An aspartate on a surface loop of aminoglycoside N(3)-acetyltransferase from Halanaerobiales marks this site: three side chains of the starting nanobody converge on it. The structures here are predictions, and every change in binding is a computational model's judgment of them, with nothing measured.

Target: MKEEKLIKQSKEPITKKSLIKDLKQLNLEGEVVIVHSALSKLGWVCGGAVALIEALQEVITKEGTLIMPAHSGDYSEPKYWENPPVPESWYQIIREEMPAYRPEITPTRGLGVTPEIFRKFPDVIRSDHPCLSFSAWGKEAKAITADHKLDYALGDNSPLAKIYERKGKALLIGVGHDSNTSLHLAEYRADHDLRIKIFGSPIIKNGKKIWAKYQDIEFNDDLFSAIGSEYESKYQYSTARTGLTEAKLFDQKEMVDFAVSWLEKRKQ

Starting nanobody, numbered sequentially along the chain: EVQLVESGGGLVQAGESLRLSCAASGSTYPILRGGWYRQPPGKQREGVAAIAGSTWIKYAESVKGRFAISKANAKNTVYLQMNSLRPEDTAVYYCKVFIGGRDYWGQGTQVTVSS

That aspartate is the target's D191, which forms salt bridges with the binder's R33 and K96 and a hydrogen bond with its framework residue Y37. To one side, the binder's W56 lies against the target's Y164, R189 and V260, and its K58 pairs with E264. To the other, F98 in CDR3 covers the target's L194 and I196.

With F98→I, the nanobody is expected to be a weaker binder. The phenylalanine ring spans both L194 and I196, whereas isoleucine only grazes L194. The binder's R33 also rearranges, trading a hydrogen bond to the backbone of A190 for one to R189. Isoleucine is hydrophobic but probably too short to cover this patch, so F98 stays.

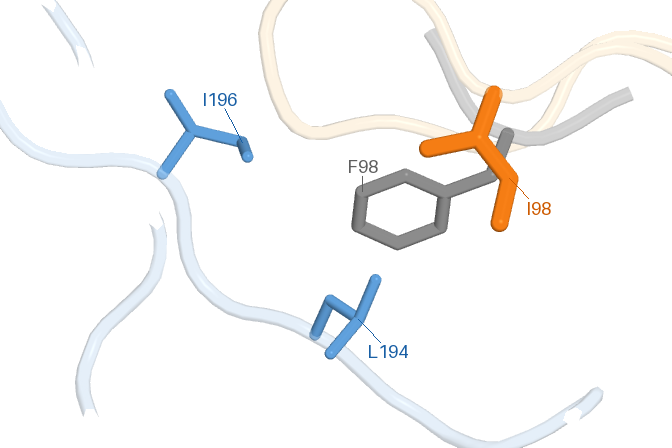
F98→I beside the target's L194 and I196, with the old side chain in gray, the new one in orange and target residues in blue. Only one of the repeated predictions is pictured each time, with dashes for its possible hydrogen bonds; the text goes by what most predictions agree on, which may be fewer bonds.

G101→D, also in CDR3, is expected to give a stronger binder. Glycine just brushes the target's L194 and I196, while aspartate packs against I196. No salt bridge appears, so the benefit may come from added contact or a less flexible loop. This becomes the best design so far, and D101 is carried forward.

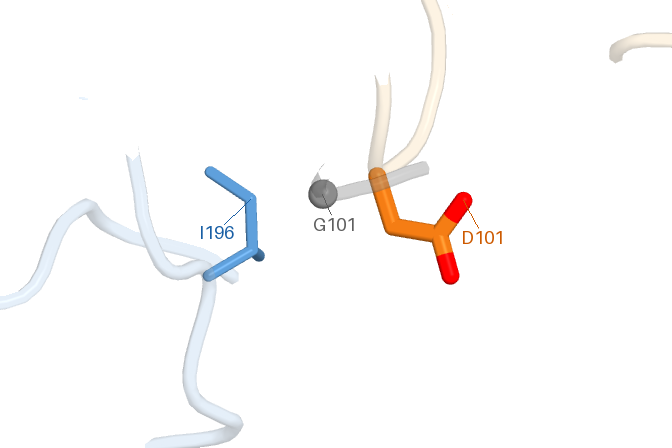
G101→D next to the target's I196.

Next comes F98→L, for which the prediction is weaker binding. Leucine keeps the contact with I196 but lets go of L194, and the binder's R33 loses its hydrogen bond to the backbone of the target's H192. Like isoleucine, it seems unable to replace the breadth of a ring.

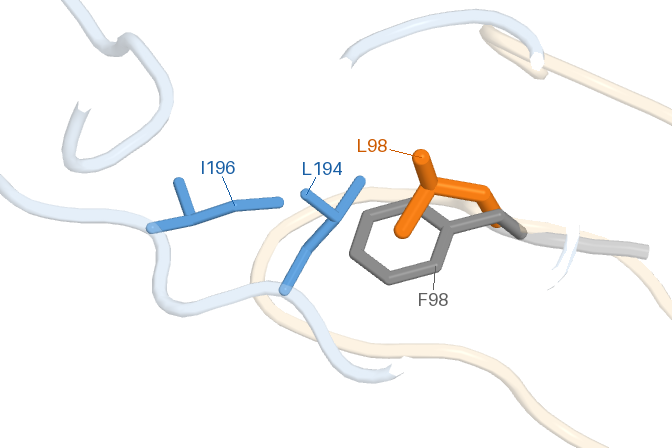
F98→L with the target's L194 and I196.

The CDR2 pair T55→Y + W56→K is expected to make a far weaker binder, and the model can no longer place it with confidence. In the best design so far, T55 hydrogen-bonds to the target's E165, while W56 packs against Y164, R189 and V260 and hydrogen-bonds to Y164 and D257. Lysine lacks the indole's flat surface, and tyrosine is much bulkier than threonine. Either could be responsible, and this design cannot separate them.

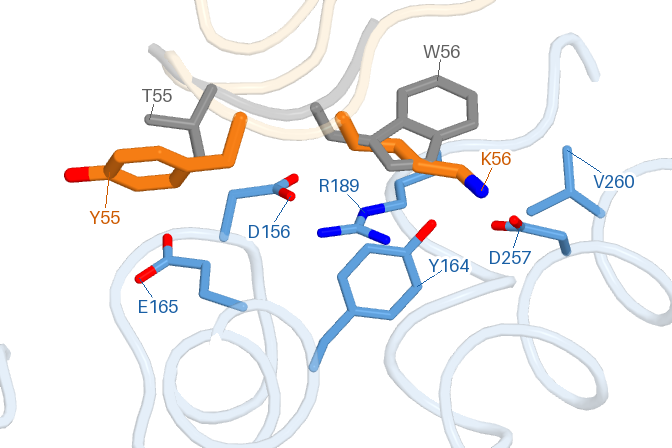
T55→Y + W56→K laid onto the earlier pose, near the target's Y164, E165, R189, D257 and V260.

F98→S is predicted to weaken binding. Small, polar serine makes no lasting contact with the target, leaving L194 and I196 without their partner. The binder's R33 also gives up its bonds to the backbone of A190 and H192, turning to R189 and D191. The substitution is dropped.

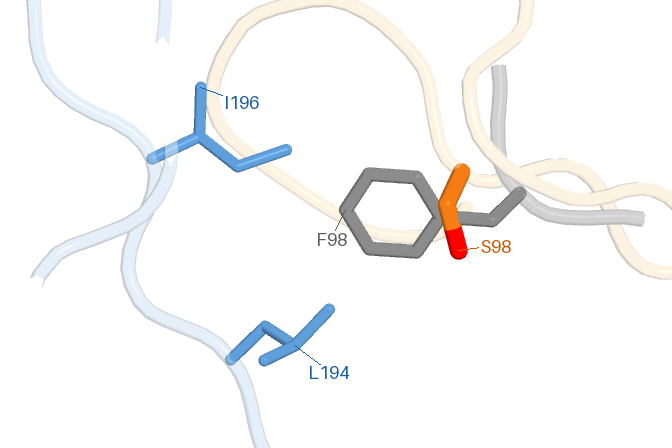
F98→S alongside the target's L194 and I196.

A much weaker binder is expected from A52→K in CDR2. Alanine sits lightly against the target's D156 and R189, and with lysine there is no reliable bound structure. A nearby aspartate might seem to invite a positive charge, but the space is probably too tight for a long side chain, and R189 could repel it.

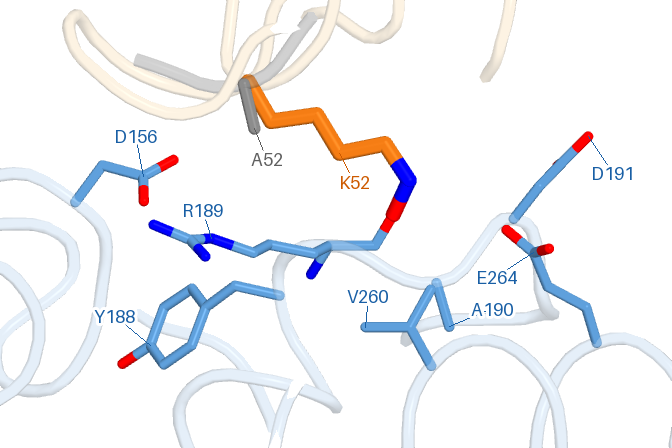
A52→K among the target's D156, Y188, R189, A190 and D191.

T55→H, made on its own, is also expected to bind far more weakly. Histidine rests against the target's E165 where threonine formed a hydrogen bond, and the binder's R33 loses its bond to the backbone of A190. These changes seem modest for so large a drop. A ring may fit poorly here, in which case the earlier T55→Y could have mattered as well as the loss of W56.

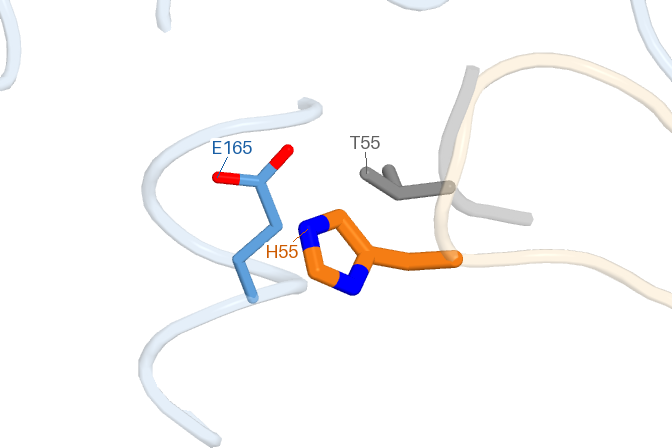
T55→H beside the target's E165.

The design with A52→S + S54→D is expected to be a stronger binder. S52 hydrogen-bonds to the target's D156 and packs against R189, and the backbone of the binder's G53 gains a bond to D156 too. Position 54 has no steady contact before or after. The contacts point toward S52, a hydroxyl donor small enough for the gap, but neither substitution is tested alone. T55 loses its bond to E165, so that bond is apparently dispensable. Both substitutions join D101 in the best design so far.

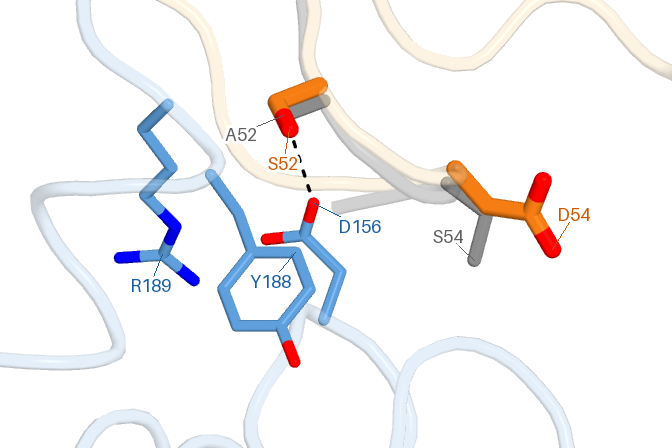
A52→S + S54→D near the target's D156, Y188 and R189.

In CDR1, Y29→K strengthens predicted binding. Tyrosine packs against the target's Q215, whereas lysine forms a hydrogen bond with it. A flexible donor plausibly suits the glutamine amide better than an aromatic ring does. K29 is kept.

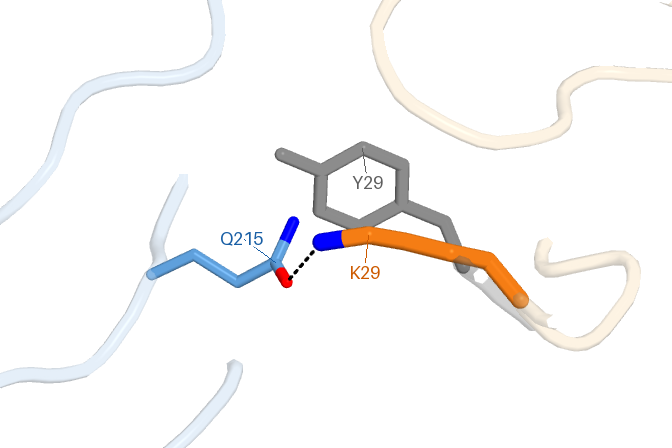
Y29→K with the target's Q215.

F98→Y yields what is expected to be a weaker binder. Tyrosine packs against L194 and I196 just as phenylalanine does, so the contacts do not explain the loss. One possibility is that the added hydroxyl is poorly accommodated beside a nonpolar patch.

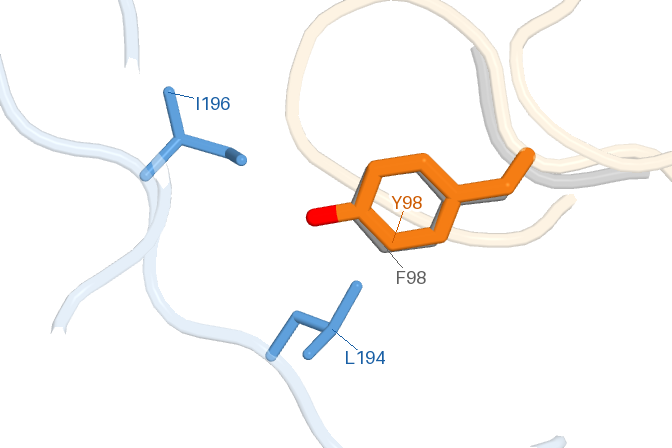
F98→Y against the target's L194 and I196.

With G53→V in CDR2, the nanobody is expected to bind about as well as before. Its pose shifts, and the backbone bond to D156 gives way to valine packing against the target's Y152, Y188 and L194. The binder's L32 moves from Y152 to I196, and its D54 meets Y152, while the bonds from K29 to Q215 and from R33 to A190 disappear. New packing seems to offset the lost hydrogen bonds, and the best design so far keeps G53.

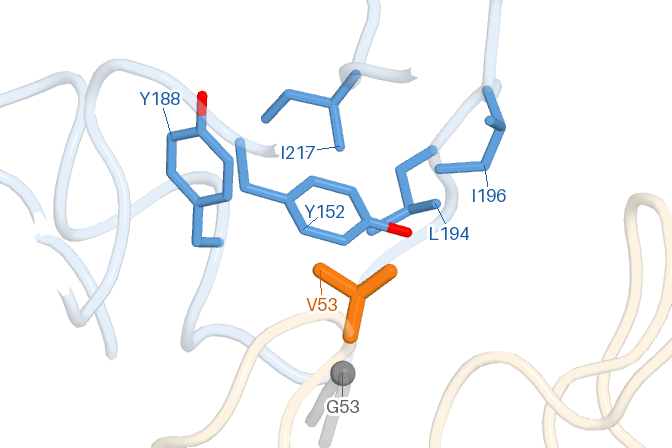
G53→V with the old binder laid onto the new pose, near the target's Y152, Y188, L194 and I196.

F98→I, now in a background carrying K29, S52, D54 and D101, is expected to be a weaker binder. Isoleucine only skims L194 and I196. The binder's D101 also comes off I196 and its K29 loses Q215, suggesting that the ring helps hold other contacts in place.

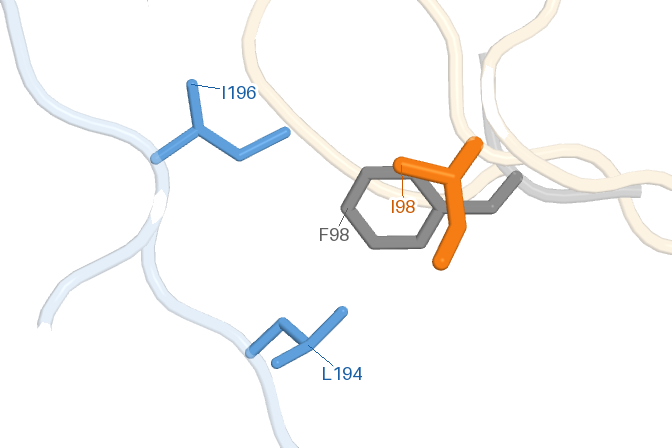
F98→I in the later background, beside the target's L194 and I196.

For R33→M in CDR1, the prediction is a far weaker binder with no well-defined placement. In the best design so far, the arginine hydrogen-bonds to the backbone of the target's A190. Methionine offers length but neither hydrogen-bond donors nor positive charge, which probably matter beside the carbonyls and aspartate of this loop.

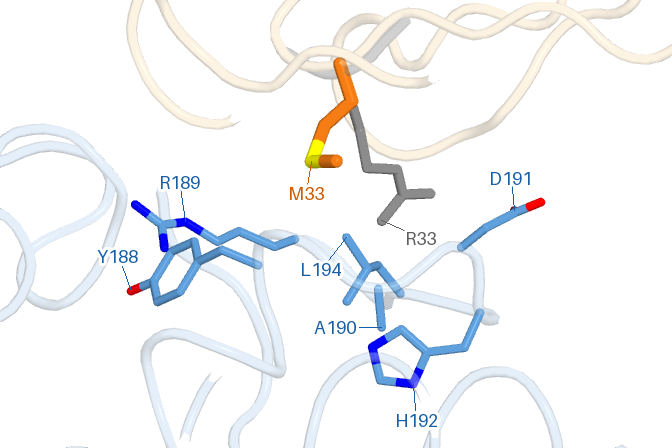
R33→M laid onto the earlier pose, along the target's R189, A190, D191 and H192.

G53→P is expected to weaken binding greatly, leaving the model unsure where the nanobody sits. Proline has no backbone NH to offer the target's D156. Valine gives up that bond at no net cost, however, so proline's rigid ring may also distort CDR2 or prevent an alternative fit.

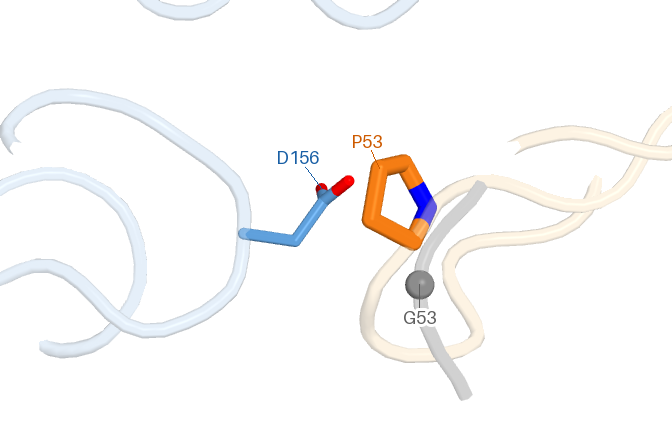
G53→P laid onto the earlier pose, next to the target's D156.

The best design overall carries Y29→K + A52→S + S54→D + G101→D. Its interface is confidently modelled, and it is expected to be a far stronger binder than the starting nanobody.

Final sequence: EVQLVESGGGLVQAGESLRLSCAASGSTKPILRGGWYRQPPGKQREGVAAISGDTWIKYAESVKGRFAISKANAKNTVYLQMNSLRPEDTAVYYCKVFIGDRDYWGQGTQVTVSS

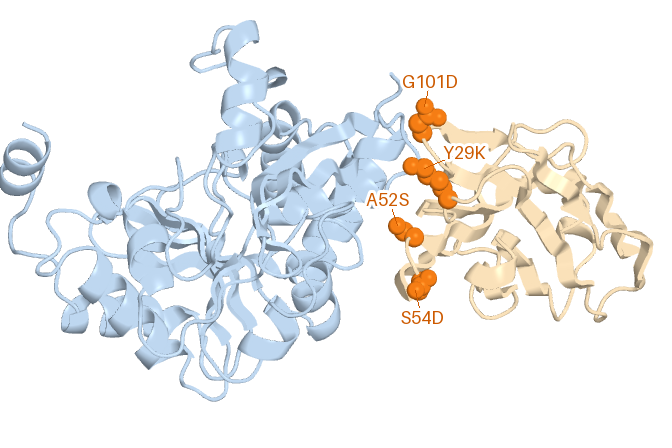
The final complex, with the target in pale blue, the binder in pale orange and side chains that differ from the start as orange spheres.

The predictions favor a binder that meets the loop around the target's D191 with donors and positive charge: arginine at 33, accompanied by Y37 and K96, which are never varied. Over the target's L194 and I196 they favor phenylalanine at 98 above every smaller or more polar replacement tried, with D101 adding contact alongside. W56 supplies the broad packing against Y164, R189 and V260, and K58 the salt bridge to E264, though neither is tested alone.

Near the target's D156, the model prefers a small side chain at 52, with serine doing best in the company of D54. Glycine or valine serves at 53, and lysine at 29 suits the target's Q215. The predictions argue against lysine at 52, proline at 53, rings at 55 and an uncharged methionine at 33.